Client: The target is a bacterial YbjN domain-containing protein: MGTTIESIEAIFEQANIKFETDQEGELVRTLWVRDGSPVTLMVFVLEEGGLVQLRAPILLRAEDDANKPLLFRAMLQMAYEIRLVQFEYDPGDGEVSTCIDIAVEDGELTSSQLLRCCSVLLDVSFLARDRLTKILETGKDPALESEDVDVEEAEQRQSQLDAMAELAKLIRRGGGGEA

My starting design is a 72-residue minibinder: MENYYDKLEEFFDKNIEEFLKLNPDDEDDVIDFILKASKTEEGKELGLPLDVESDAENIASWILLLYKKRQK

Computed backbone of the complex, before any changes:
Amino acid sequence: MGTTIESIEAIFEQANIKFETDQEGELVRTLWVRDGSPVTLMVFVLEEGGLVQLRAPILLRAEDDANKPLLFRAMLQMAYEIRLVQFEYDPGDGEVSTCIDIAVEDGELTSSQLLRCCSVLLDVSFLARDRLTKILETGKDPALESEDVDVEEAEQRQSQLDAMAELAKLIRRGGGGEA
Amino acid sequence: MENYYDKLEEFFDKNIEEFLKLNPDDEDDVIDFILKASKTEEGKELGLPLDVESDAENIASWILLLYKKRQK
């Protein structure tokens, strides 16, 4: 059966998500903002509906060699802690992006499956871009640095880590068990 | 987080005359305009305080899409 662009549009319309469709009908894109930071979410329908790819492009561009080892280490660490979402790096222009590939084949992609994947990709992308941008700018990974003794700052940092952990639990629940 | 599409259209509509003066083939011009507009009081009220060039690049891709859509 496979997935169609029209089915993606219908899911987004029913969820009251504003979107634009490429006139050639190959992708649907939406725009999201949190704390003044934008993330574009693209949904590609590929292989005649057998493959659906979600992508958040241009989370940042890491064109200089400085800090890349720590950047890539953080990307791998986050990918290890989170199911579904992968990080990608383009050596040609330094683009860092996230994506989820969904092999549908002759099956059906439900609205719950799509919307969950969209939610996970967006949450991970927003949290990751904050961490990765700081690594590029400072050469230090805020998740690994010594903690301030300021209780309010420590609580804010813990809340960010808790959000990542809750997202990971949600992903693992869908995959076969409660964490 | 919020779906920002309606506010993006509002930003485009309010700045349409300035966008028409830009060279749409020169993405750097569009990015520079967006960075400047995001720091005005109007840009801040729309929730568009973009100080990072890659963020402005992301928004520029949307502005160029809207520009092409309005030419039809």

How does it sit?

Consultant: All structures and binding effects here are model predictions, with no assay behind them. The binder's N-terminal loop runs along a target strand, its E2 and Y4 forming backbone hydrogen bonds with target V33 and L31. Binder helix 1 meets target K18 and E20, while helix 4 lies across the sheet, with its W62 against target E20, R29, T30, L31 and T40.

Client: What does L8F/E57Q do to the binder?

Consultant: It is predicted to be very harmful. In helix 1, L8 packs against target L31, and in helix 4, E57 forms a salt bridge with target R61. The mutant has no reliable pose. Extra bulk or the lost charge could be responsible, so the starting design remains the current lead.

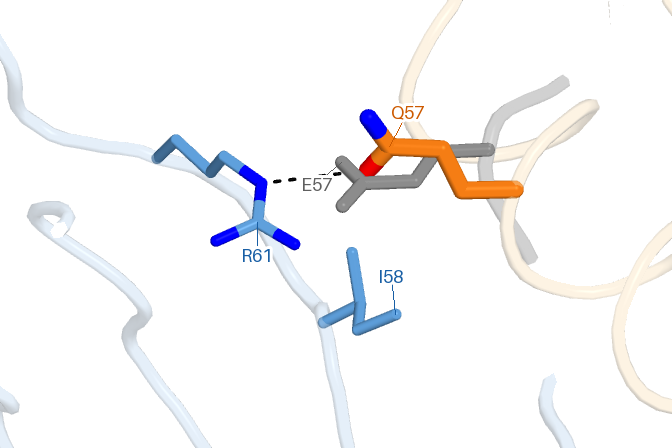
E57Q near target I58 and R61, with the old side chain gray, the new one orange and target residues blue. Throughout, dashed lines are the polar contacts of just the one model drawn; some don't hold up in repeat predictions, and the text doesn't count them.

Client: And M1F/N3T, in the N-terminal loop?

Consultant: That design is predicted to be deleterious and is dropped. M1 nestles among target W32, R34, L122 and F126, whereas the stiffer phenylalanine keeps only W32. Threonine loses N3's packing on target W32 and its hydrogen bond to the target's K18 backbone.

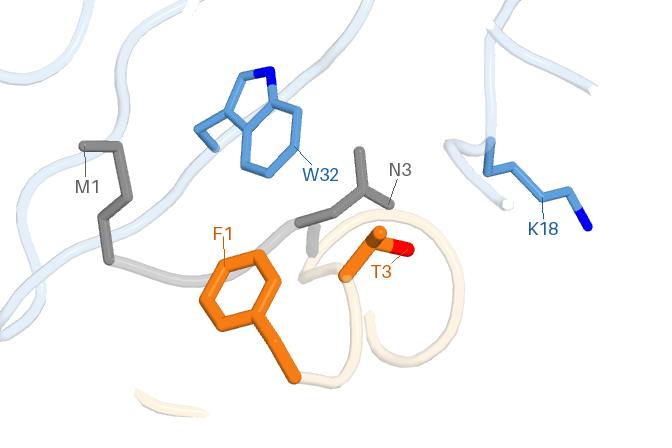
M1F/N3T with target K18 and W32, the old binder overlaid on the new pose.

Client: What about N3F/Y4I/K36E/D55L?

Consultant: The combination is predicted to be strongly deleterious, and is discarded. It removes N3's hydrogen-bonding amide, Y4's ring against target L31 and V33, and the salt bridge from D55 in helix 4 to target R129. K36, in helix 2, has no stable contact to lose. No trustworthy pose emerges, and the blame cannot be divided.

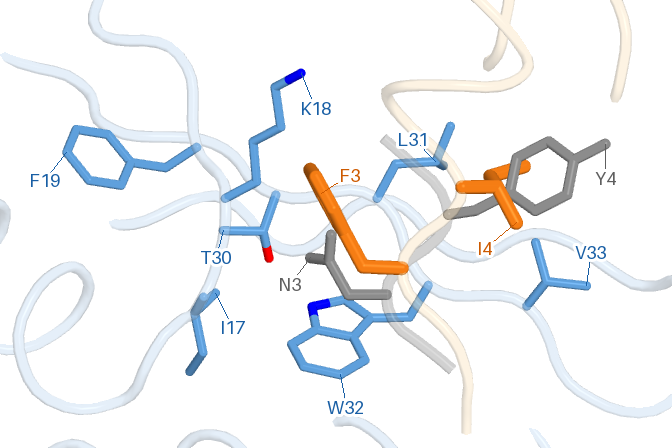
N3F and Y4I with target K18, L31, W32, V33 and their neighbors.

Client: How does P49K fare?

Consultant: It is predicted to be helpful and becomes the current lead. This loop proline only packs against target G36. Lysine also packs against target D35 and hydrogen-bonds to the backbones of both. Unlike proline, it has a backbone NH to donate, which may help the two loops pair.

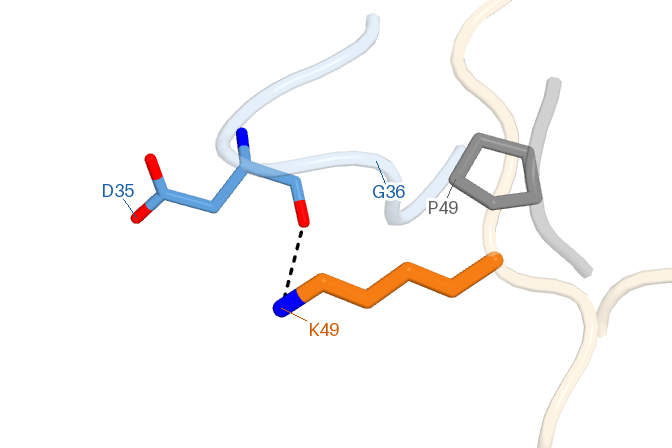
P49K beside target D35 and G36.

Client: Suppose we make E2P/L8R.

Consultant: The pair is predicted to be severely harmful, so the current lead stands. No dependable pose remains. Proline lacks the NH that could support E2's backbone pairing with target V33, and arginine brings charge to the nonpolar contact with target L31. Either might suffice.

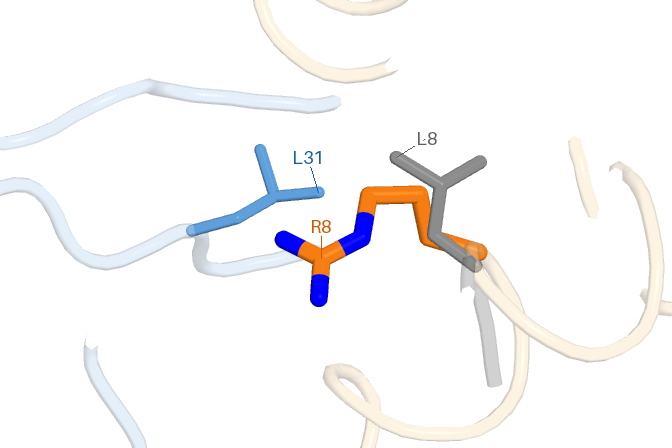
L8R beside target L31.

Client: What happens with N3S/Y4W?

Consultant: This design is predicted to be highly deleterious and is set aside. In the current lead, N3 hydrogen-bonds to the backbones of target K18 and L31, but the shorter serine merely packs against K18. Tryptophan still touches target L31 and V33, yet the backbone bonds from binder positions 2 and 4 disappear, suggesting that the strand pairing comes undone.

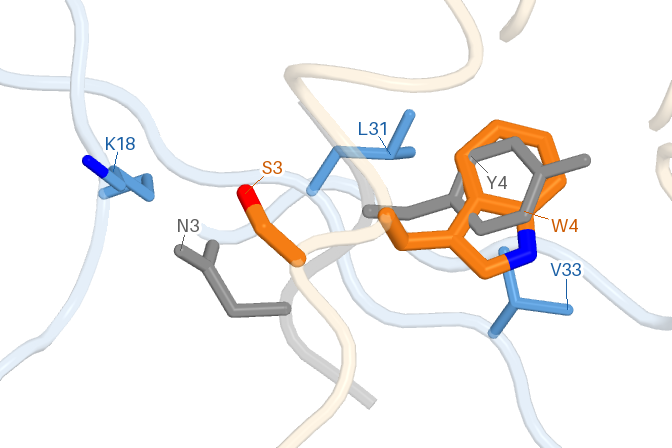
N3S/Y4W with target K18, L31 and V33, the old binder overlaid on the new pose.

Client: And V52I/D55G?

Consultant: That is predicted to be harmful, and neither mutation is kept. Loop residue 52 only grazes the target either way. Glycine gives up D55's packing on target P38 and its salt bridge with target R129, and may also loosen helix 4.

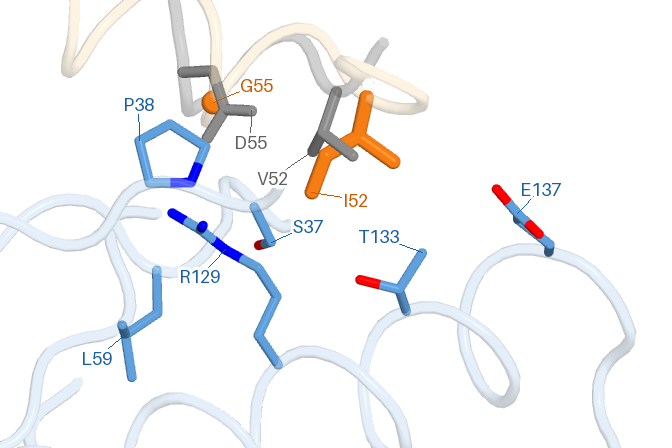
V52I/D55G near target P38, R129, T133 and E137.

Client: What do you make of L65I/K72Q?

Consultant: Predicted to be beneficial, it takes over as the current lead. In helix 4, L65 packs against target E20, and isoleucine reaches target R29 too. The C-terminal residue has no lasting contact in either form. The branched side chain may fit better, though neither mutation is tested alone.

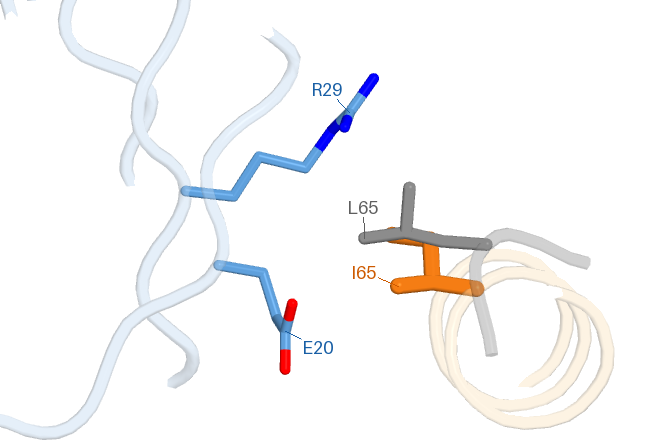
L65I against target E20 and R29.

Client: How about L20K/V52T/S54A/S61I?

Consultant: Together they are predicted to be helpful, and all are carried forward. In helix 4, alanine trades S54's hydrogen bond to the target's L59 backbone for packing on target L60, while I61 brushes target R29, T40, M42 and I58, where serine had no steady contact. Position 20, in helix 1, stays off the interface, and position 52 still only skims it. A more nonpolar helix face is one plausible explanation.

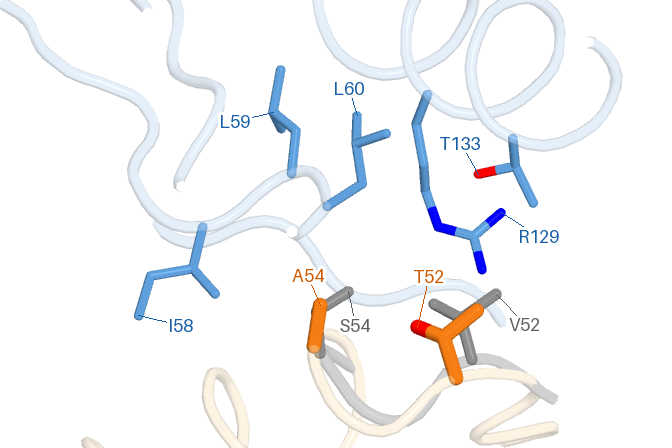
S54A and V52T near target I58, L59, L60, R129 and T133.

Client: What is the effect of D55L/L66F?

Consultant: The design is predicted to be beneficial and is now the current lead. Leucine gives up the salt bridge but packs against both target P38 and R129, whose long side chain offers nonpolar surface. Position 66, also in helix 4, has no regular contact before or after, though it could contribute indirectly. D55L was also in the earlier design that lost its pose, so that loss probably owed more to the accompanying mutations.

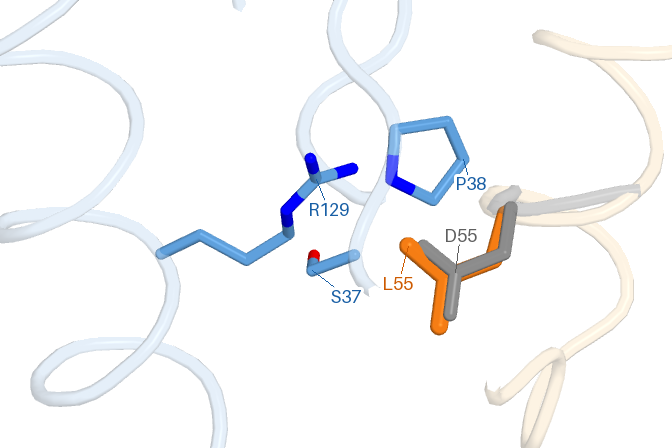
D55L beside target S37, P38 and R129.

Client: And L64I?

Consultant: It is predicted to be neutral, leaving the current lead unchanged. Neither of these similar side chains engages the target from this spot in helix 4.

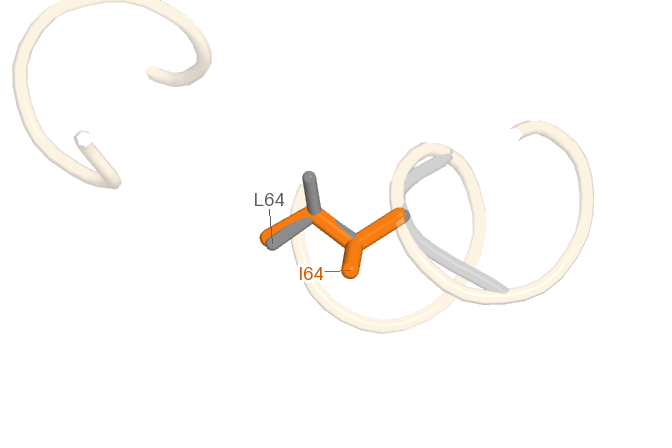
L64I, with no target residue close enough to show.

Client: What about M1W/E2K/L48F/L55F?

Consultant: The set is predicted to be very deleterious and is not adopted. The contacts do not explain why. W1 keeps much of methionine's packing and hydrogen-bonds to target D123, K2 retains the backbone bond to target V33, loop residue F48 still touches V33, and F55 still meets target P38 and R129. The larger rings might strain the fit.

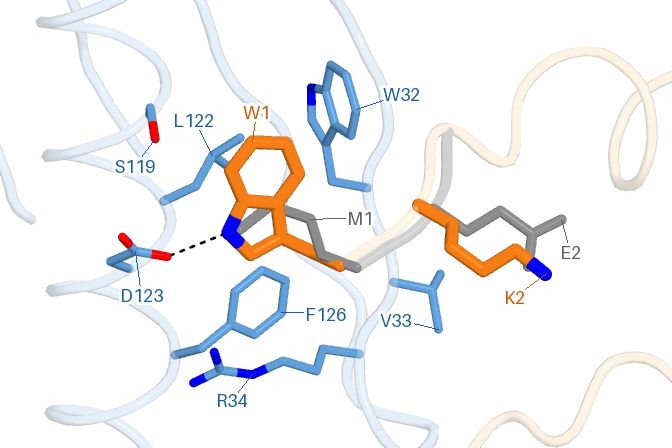
M1W and E2K with target W32, V33, R34, L122, D123 and F126.

Client: How does N3F/E41P do?

Consultant: It is predicted to be harmful, so we keep the current lead. Phenylalanine loses N3's contacts with target K18 and W32. Binder M1 also slips off target L122 and F126, and E2 loses its backbone bond. N3 may therefore position the whole loop, although a proline in helix 3, away from the interface, could disturb the fold too.

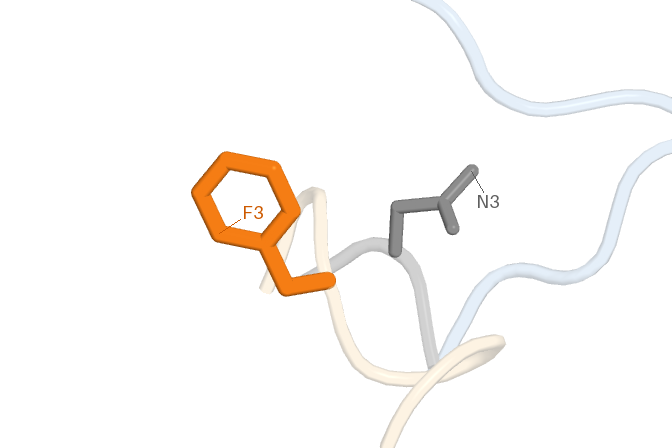
N3F, with the old binder overlaid on the new pose and no target residue near enough to show.

Client: What does E27K change?

Consultant: This mutation is predicted to be harmless, but offers no gain and is left out. E27, in helix 2, has no persistent contact. Lysine brings a like charge near target R61, apparently at little cost.

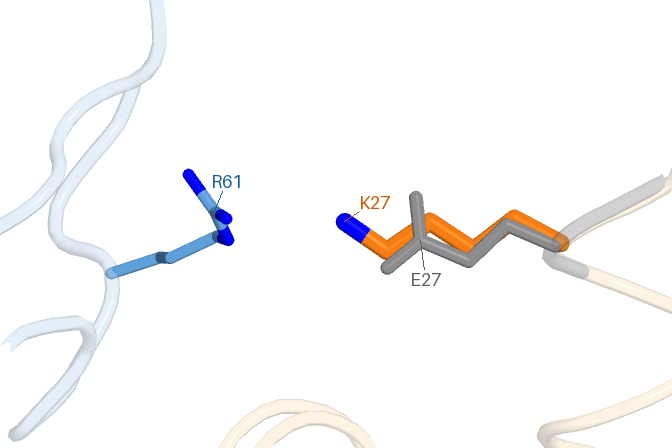
E27K near target R61.

Client: And A37F/L64I?

Consultant: The pair is predicted to be helpful, giving a new current lead. Neither position holds a contact with the target, before or after, but binder L48 gains packing on target G36, and binder I59 on target L31. Since L64I alone is neutral, A37F in helix 2 probably matters, perhaps by adjusting the binder's internal packing.

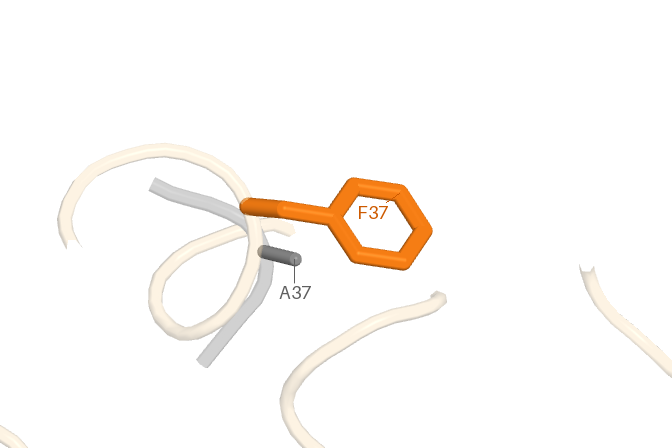
A37F, with no target residue close enough to show.

Client: What about Y5W/D6G, in helix 1?

Consultant: That design is predicted to be strongly harmful and is dropped. Y5 packs along target K18, F19 and E20 and hydrogen-bonds to E20, while tryptophan keeps only the K18 contact. Glycine also removes D6's salt bridge with target K18.

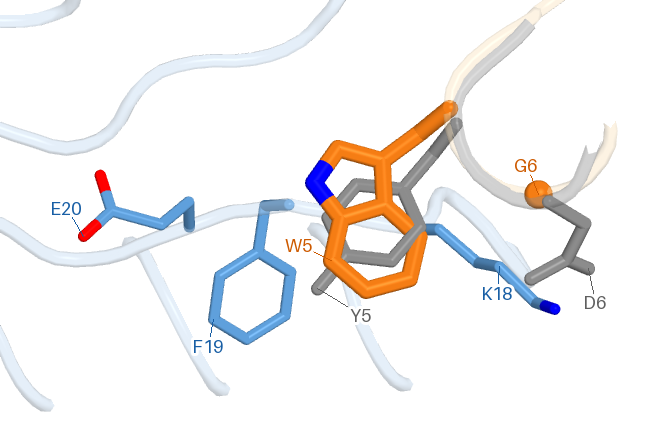
Y5W/D6G with target K18, F19 and E20.

Client: Which design is best overall?

Consultant: The current lead, which carries L20K/A37F/P49K/V52T/S54A/D55L/S61I/L64I/L65I/L66F/K72Q. It has a confident modelled interface and is predicted to bind far better than the start.

Its sequence is: MENYYDKLEEFFDKNIEEFKKLNPDDEDDVIDFILKFSKTEEGKELGLKLDTEALAENIAIWIIIFYKKRQQ

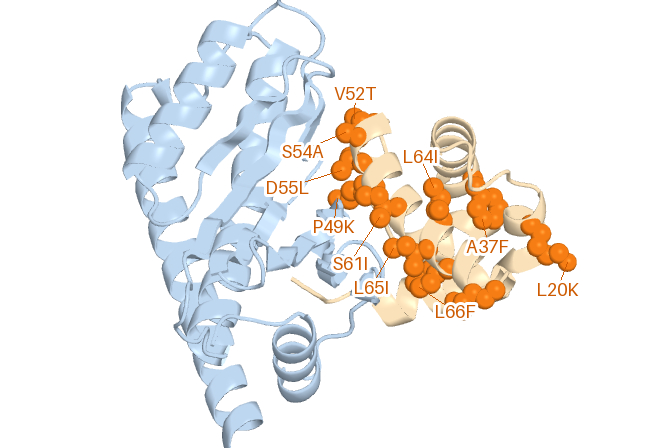
The final complex, with the target pale blue, the binder pale orange and side chains that differ from the start as orange spheres.

Client: So what does this target want from a binder?

Consultant: The predictions favor preserving the binder's N-terminal segment: flexible M1 among target W32, L122 and F126, backbone pairing at positions 2 and 4, N3's amide at the target's K18 backbone, Y4 and L8 on target L31, and Y5 and acidic D6 facing target E20 and K18. Every design altering this segment fares worse, though each carries several mutations.

At binder position 49, they favor lysine over proline, probably for its backbone. Helix 4 does best with nonpolar residues, including A54 against target L60, L55 against P38 and R129, and I65 against E20. It retains W62 on the sheet, with E57 and K69 forming salt bridges to target R61 and E20, although W62 and K69 are never varied.

The predictions argue against extra bulk or proline in the N-terminal loop, charge against target L31, and glycine in place of helical contact residues. A design can keep its contacts and still be predicted to bind much worse, so contacts alone are an incomplete guide.